# Tuning an antibody against a cubilin CUB domain

The target was a CUB domain of human cubilin: CGGVFNFSSGIITSPAYSYADYPNDMHCLYTITVSDDKVIELKFSDFDVVPSTSCSHDYLAIYDGANTSDPLLGKFCGSKRPPNVKSSNNSMLLVFKTDSFQTAKGWKMSFRQT

The starting antibody Fv, with each chain numbered sequentially: VH: QVQLQESGPGLVKPSETLSLTCTVSGFSIENYEWHWVRQAPGKGLEWLGVIEDEGVSMYNTPFTSRLTISVDTSKNQFSLKLSSVTAADTAVYYCARLEKGALAHWGQGTLVTVSS VL: EIVLTQSPDFQSVTPKEKVTITCRASQSILKSLHWYQQKPDQSPKLLIKHATTLESGIPSRFSGSGSGTDFTLTINSLEAEDAATYYCQQHYNQPYTFGQGTKLEIK

The two are predicted to dock like this:
Amino acid sequence: CGGVFNFSSGIITSPAYSYADYPNDMHCLYTITVSDDKVIELKFSDFDVVPSTSCSHDYLAIYDGANTSDPLLGKFCGSKRPPNVKSSNNSMLLVFKTDSFQTAKGWKMSFRQT
Amino acid sequence: QVQLQESGPGLVKPSETLSLTCTVSGFSIENYEWHWVRQAPGKGLEWLGVIEDEGVSMYNTPFTSRLTISVDTSKNQFSLKLSSVTAADTAVYYCARLEKGALAHWGQGTLVTVSS
Amino acid sequence: EIVLTQSPDFQSVTPKEKVTITCRASQSILKSLHWYQQKPDQSPKLLIKHATTLESGIPSRFSGSGSGTDFTLTINSLEAEDAATYYCQQHYNQPYTFGQGTKLEIK
Repeated sequence: CGGVFNFSSGIITSPAYSYADYPNDMHCLYTITVSDDKVIELKFSDFDVVPSTSCSHDYLAIYDGANTSDPLLGKFCGSKRPPNVKSSNNSMLLVFKTDSFQTAKGWKMSFRQT
Repeated sequence: QVQLQESGPGLVKPSETLSLTCTVSGFSIENYEWHWVRQAPGKGLEWLGVIEDEGVSMYNTPFTSRLTISVDTSKNQFSLKLSSVTAADTAVYYCARLEKGALAHWGQGTLVTVSS
Repeated sequence: EIVLTQSPDFQSVTPKEKVTITCRASQSILKSLHWYQQKPDQSPKLLIKHATTLESGIPSRFSGSGSGTDFTLTINSLEAEDAATYYCQQHYNQPYTFGQGTKLEIK
């Protein structure tokens, strides 16, 4: 799962989105890179990830850069759509992690350079 | 019942812009992904691009500089423009709607010939 | 880019035979693999979605199997109307790609 997205725009979904719940025990990394002089804006059209205290089990984490050592822009779970997320530079990392219990519909998002 | 119909000029001159419209009937264009696929004579299917319900479009790599896909919700239509065409762009062009991860609904296709 | 390779490119078949068409992905696409049928001068028609799920209105002689990189479309008792070109397509990651096609003709 996961992917490398070297495009000016795109559509990314959780595994099995639209036809089944996301699988257990996933660790998916999505790297987005746009033009050097641009930043990335994410917009969610759907989001349903099993809620937990501090999103400690299933979650989508978004980093401002290509590494988990870069600043965390947000960590999301539950059924409320996240707000739009914007990077400070031309790269972004998304980490989708699921545990061995309970699943949900998943998520769909689009990105564009701005 | 969803119906898709491609329309536009069947003949386009080299270096000009190919422009097609897909008219959607029996269903609202909102909240879906709308794709363009083409097929050169005697060849296989080639995915061109998509526009999604929030207005984000994305294009197959060879077309990123030449292709524009847009939507007009008031007319229940989406469109394709391909600039700087050559004979290699001669093809049947299909519009299609994504449903649950697969292209379940297709237009009838329209042949566009690029010739002087 | 994810490349889909179909086999065979062409097959001449006898009615009532079992026909198997394969599609191999250059990387894992989980079950995000779909099969289409295209008859001459017609639009593609969705047969199988998500590798194994038969689309509504498609005859039960069609079936799909596989996950990851190796996928199979099976026609369990070929009928004359099944003469067509068959394409696999992945919708796992952009750009969304098709296989090169497999043409079935009736002997």

All structures and outcomes here are computed predictions, and none has been tested in the lab.

## 1. Light Q94T

With light Q94T, the predicted interface was far worse than that of the starting design. The glutamine, in CDR-L3, had rested against target F5 and F7 and hydrogen-bonded to the backbone of target S9 and I11. Threonine was probably too short to do the same, although the mutant could not be placed reliably enough to tell. The glutamine stayed.

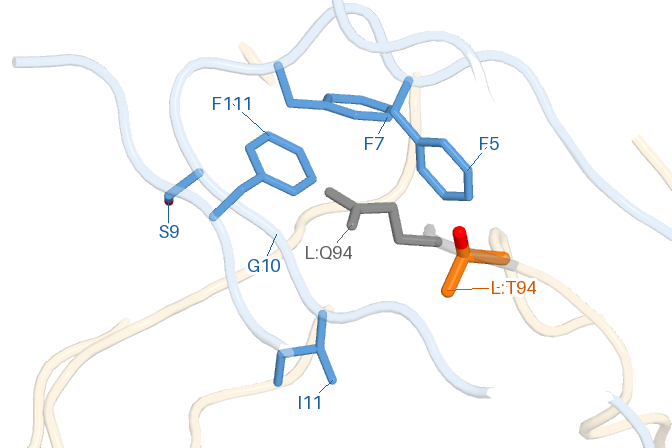
Light Q94T near target F5, F7, S9 and I11, with the old side chain gray, the new one orange and target residues blue. Here and below, any dashes link polar atoms that lie close in one sampled model; the text counts only contacts that most of the models share.

## 2. Light P95L

Light P95L sent predicted affinity sharply up. The CDR-L3 proline had only grazed target F7, whereas leucine packed against it. Heavy T64 also met target F7, heavy V56 reached target G10 and light Q94 reached target I12, while a few other contacts disappeared.

A flexible hydrophobic side chain may have suited the aromatic ring, and removing proline may have let the loop settle differently. This mutant became the best design so far.

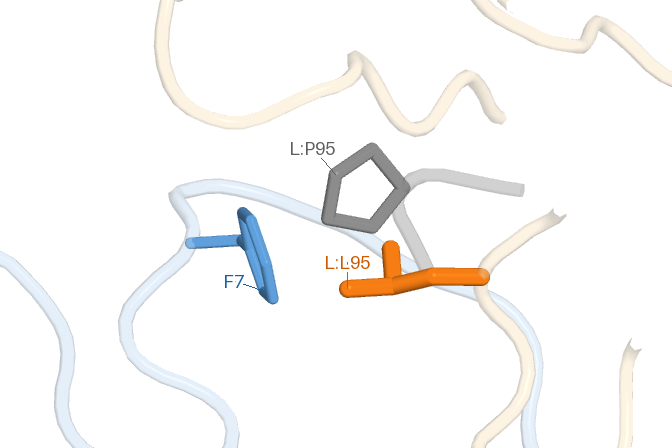
Light P95L beside target F7.

## 3. Heavy K100Y

As a result of heavy K100Y, the design lost predicted affinity. Lysine and tyrosine at this CDR-H3 position both merely brushed target S18, so the contacts did not explain the drop. The swap was discarded.

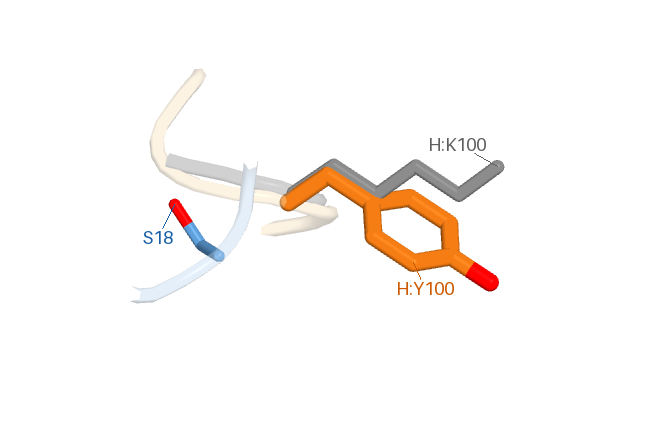
Heavy K100Y beside target S18.

## 4. Heavy S57H

The modelled interface with heavy S57H was better than that of the best design so far. Both residues made the same backbone hydrogen bond from CDR-H2 to target S9, and the only other change was that heavy E52 stopped packing against target I11. The gain had no evident source in the contacts. Heavy S57H was carried forward with light P95L.

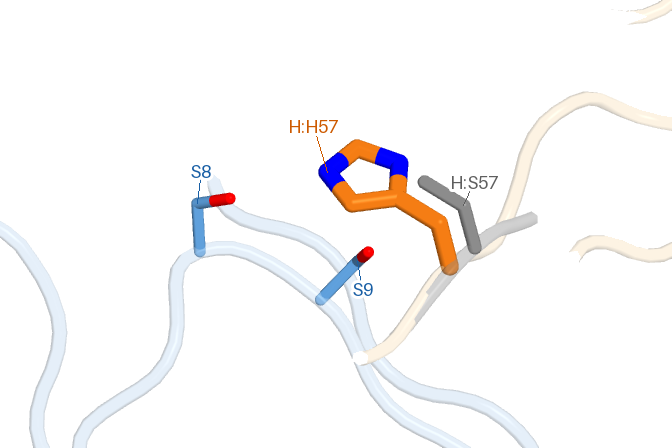
Heavy S57H with target S8 and S9.

## 5. Heavy K100H

For heavy K100H, predicted affinity went down. Histidine made only glancing contact with target S18, as lysine had, and closer packing of light L95 against target F7 did not make up the difference. After tyrosine, this suggested that rings suited the position poorly. Lysine remained.

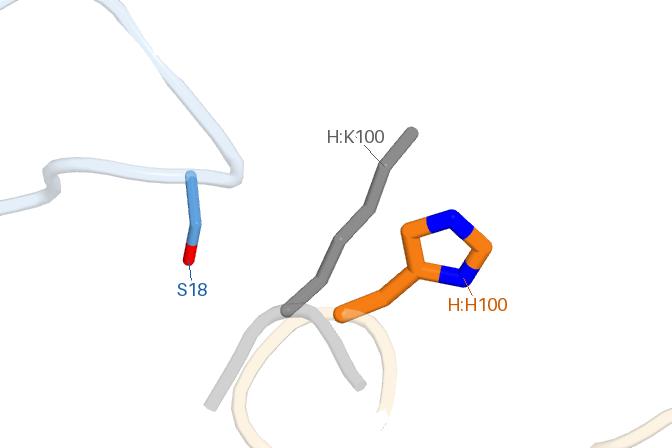
Heavy K100H beside target S18.

## 6. Heavy V56A

Heavy V56A cost the design predicted affinity. Valine, in CDR-H2, had lain against target S9, G10 and S110, which alanine scarcely reached. Heavy E52 and H57 picked up contacts, but these apparently could not replace the cover that valine's two methyl groups gave this patch of small strand residues. Valine was retained.

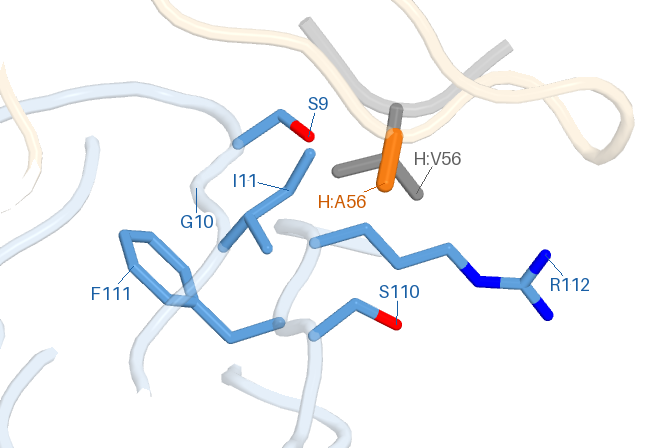
Heavy V56A among target S9, G10, I11 and S110.

## 7. Light N93W

With light N93W, the computed interface was much worse than that of the best design so far. Asparagine had only skimmed target F5, and tryptophan did no more at target G2.

The larger changes lay elsewhere. Light Q94 lost its packing on target I12 and traded its hydrogen bond to the backbone of target T13 for one to target V4. Light K31 also lost its backbone hydrogen bond to target Y19. The bulky ring may have displaced CDR-L3, and the swap was dropped.

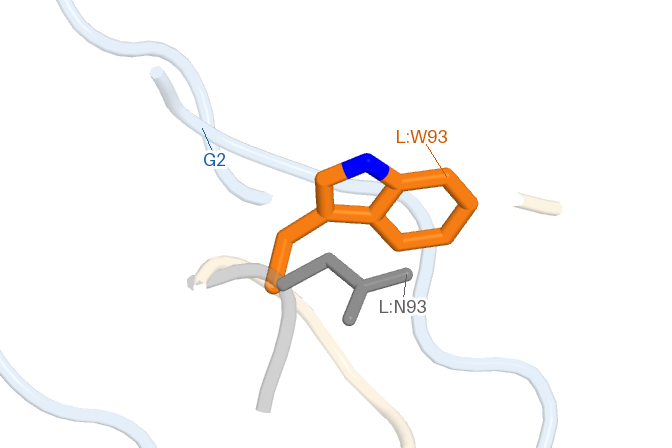
Light N93W beside target G2.

## 8. Light L95F

Light L95F brought predicted affinity down. In the best design so far, leucine touched target F7 only lightly. Phenylalanine packed against it, and heavy E54 gained a salt bridge to target R112, so the contacts did not account for the decline. Perhaps the rigid ring fitted its surroundings less comfortably. Leucine stayed.

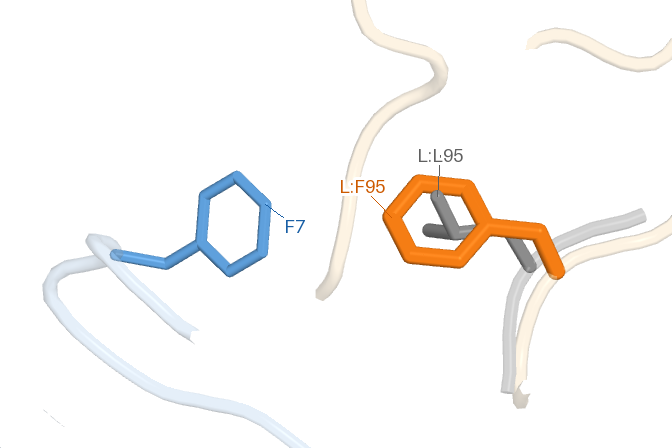
Light L95F beside target F7.

## 9. Light H50L

As a result of light H50L, a great deal of predicted affinity was lost. The CDR-L2 histidine had hydrogen-bonded to target S18 while leaning on target Y19. Leucine preserved the packing, but its side chain could not form the bond.

Light K31 also lost its hold on target Y19, and light Q94 its bond to target T13. This target loop seemed to need a polar partner as well as a surface to rest on, and histidine was kept.

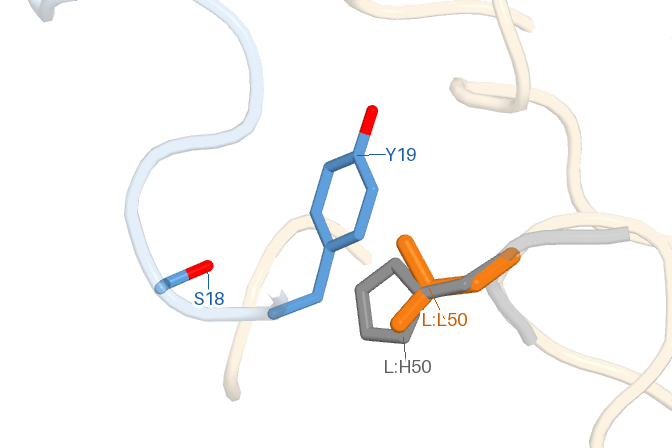
Light H50L with target S18 and Y19.

## 10. Heavy K100N

The predicted interface with heavy K100N was about equal to that of the best design so far. Asparagine, like lysine, hardly met target S18, which suggested that the positive charge contributed little. The swap was not adopted.

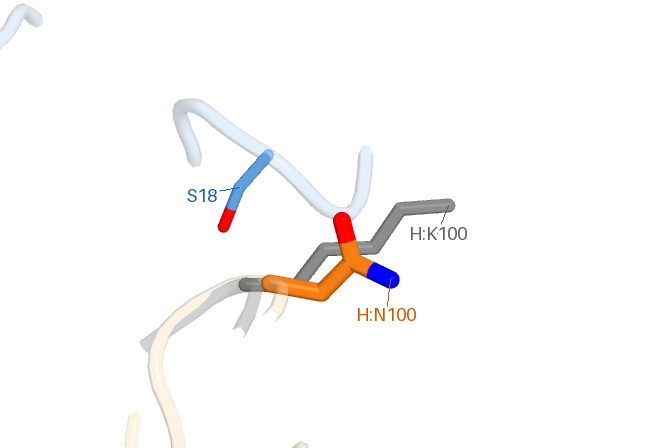
Heavy K100N beside target S18.

## 11. Light N93S

For light N93S, predicted affinity stayed roughly flat. Asparagine's faint touch on target F5 gave way to no consistent contact. Light Q94 lost its bond to target T13, while new contacts formed elsewhere with target I11, P15 and Y19. The position appeared to tolerate a small residue far better than tryptophan, but asparagine remained.

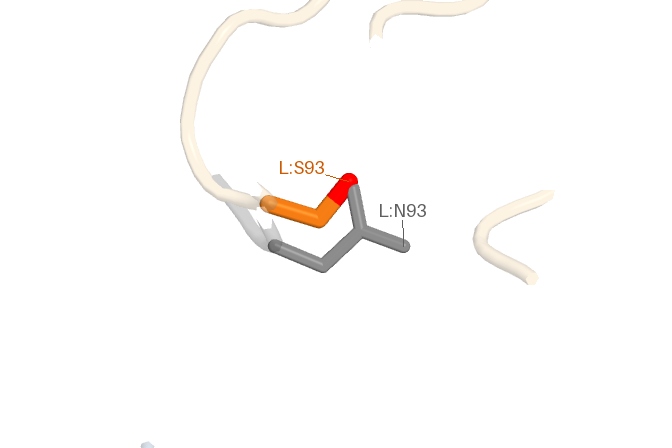
Light N93S, with no target residue near enough to draw.

## 12. Light L95P

The reversion light L95P caused a large loss of predicted affinity. Leucine's slight contact with target F7 vanished, along with the packing of heavy M58 on target G10, light Y92 on target C1 and light Q94 on target F5. Contacts regained with target P15 and G2 did not compensate.

These scattered losses supported the idea that proline affected how the whole loop sat. Leucine was kept.

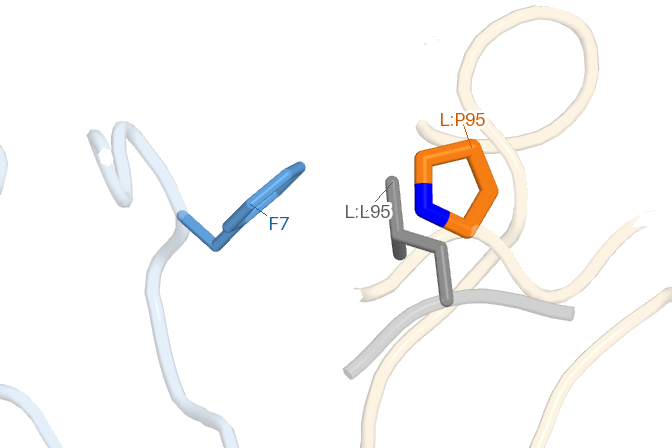
Light L95P beside target F7.

## 13. Light S32D

With light S32D, the modelled interface was better than that of the best design so far. Serine and aspartate in CDR-L1 both just grazed target Y19, leaving the gain unexplained by contacts. A longer-range effect of the negative charge was one possibility. The swap joined light P95L and heavy S57H.

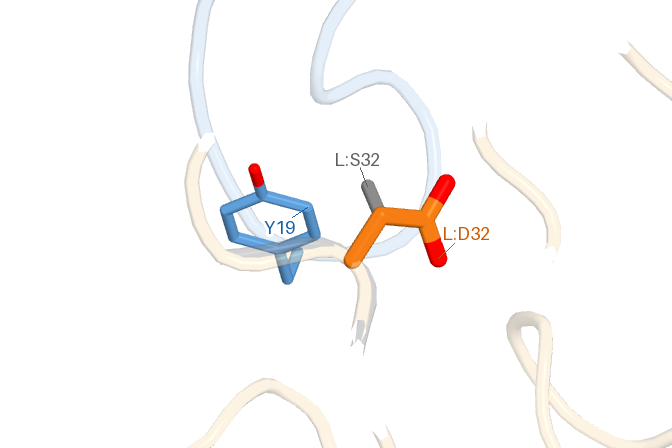
Light S32D beside target Y19.

## 14. Heavy K100E

Heavy K100E left predicted affinity about level. Glutamate made a backbone hydrogen bond to target S18, which lysine had only brushed. Heavy E54 and M58 rearranged their contacts, and light Y92 lost its hydrogen bond to target C1. The gains and losses may have cancelled, and lysine stayed.

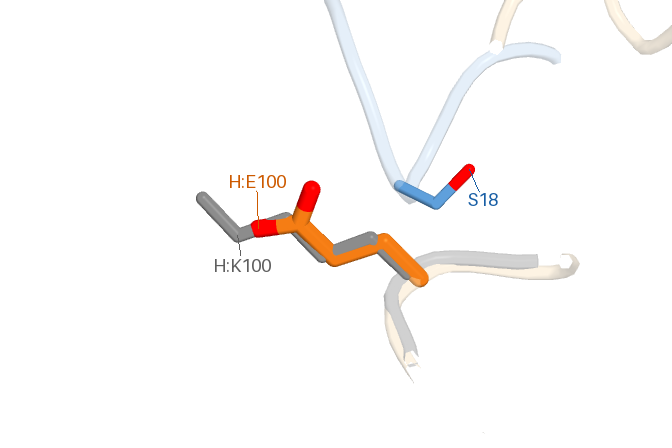
Heavy K100E beside target S18.

## 15. Heavy M58F

As a result of heavy M58F, predicted affinity fell steeply. The CDR-H2 methionine had nestled against target F7 and G10. Phenylalanine kept both and added target F5, but heavy V56 lost its packing on target S9. A stiff ring may have crowded a spot that flexible methionine could adapt to. The swap was rejected.

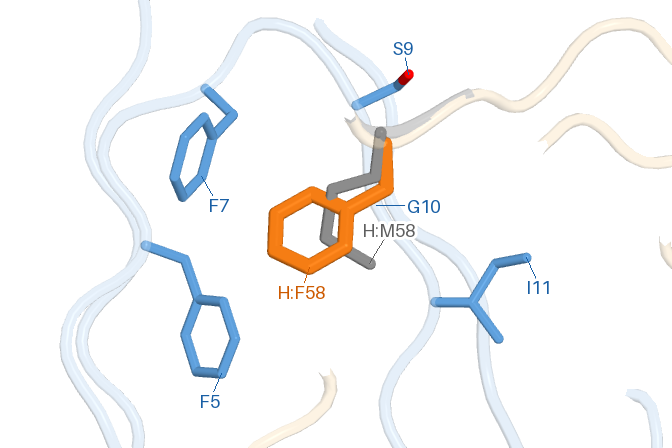
Heavy M58F among target F5, F7, S9 and G10.

## The final design

The best design overall combined heavy S57H with light S32D/P95L and was predicted to be far better than the start, with a confidently modelled interface.

Its sequence: VH: QVQLQESGPGLVKPSETLSLTCTVSGFSIENYEWHWVRQAPGKGLEWLGVIEDEGVHMYNTPFTSRLTISVDTSKNQFSLKLSSVTAADTAVYYCARLEKGALAHWGQGTLVTVSS VL: EIVLTQSPDFQSVTPKEKVTITCRASQSILKDLHWYQQKPDQSPKLLIKHATTLESGIPSRFSGSGSGTDFTLTINSLEAEDAATYYCQQHYNQLYTFGQGTKLEIK

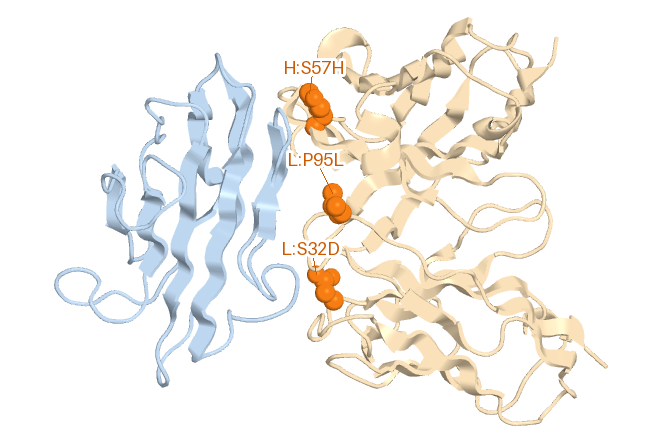
The final complex, with cubilin pale blue, the antibody pale orange and side chains that differ from the start as orange spheres.

## What cubilin wants from a binder

Along the target's first strands, the predictions favored a long polar side chain flanked by moderately sized hydrophobic ones. Light Q94 packed against target F5 and I12 and bonded to the backbone of target T13. Flexible heavy M58 covered target F7 and G10, branched heavy V56 covered target S9, G10 and S110, and leucine did best of the residues tried at light 95.

At target S18 and Y19, they favored light H50, which could both pack and hydrogen-bond, supported by light K31. Aspartate at light 32 and histidine at heavy 57 helped for unclear reasons. Acidic heavy E33 and E54 paired with target K108 and K43, and light Y92 held target C1, though these positions were never varied.

The predictions argued against shortening light Q94 or heavy V56, putting leucine at light 50, or leaving proline at light 95. They also disfavored the aromatic swaps tried at heavy 58 and 100 and light 93 and 95, even where the ring added contact with the target.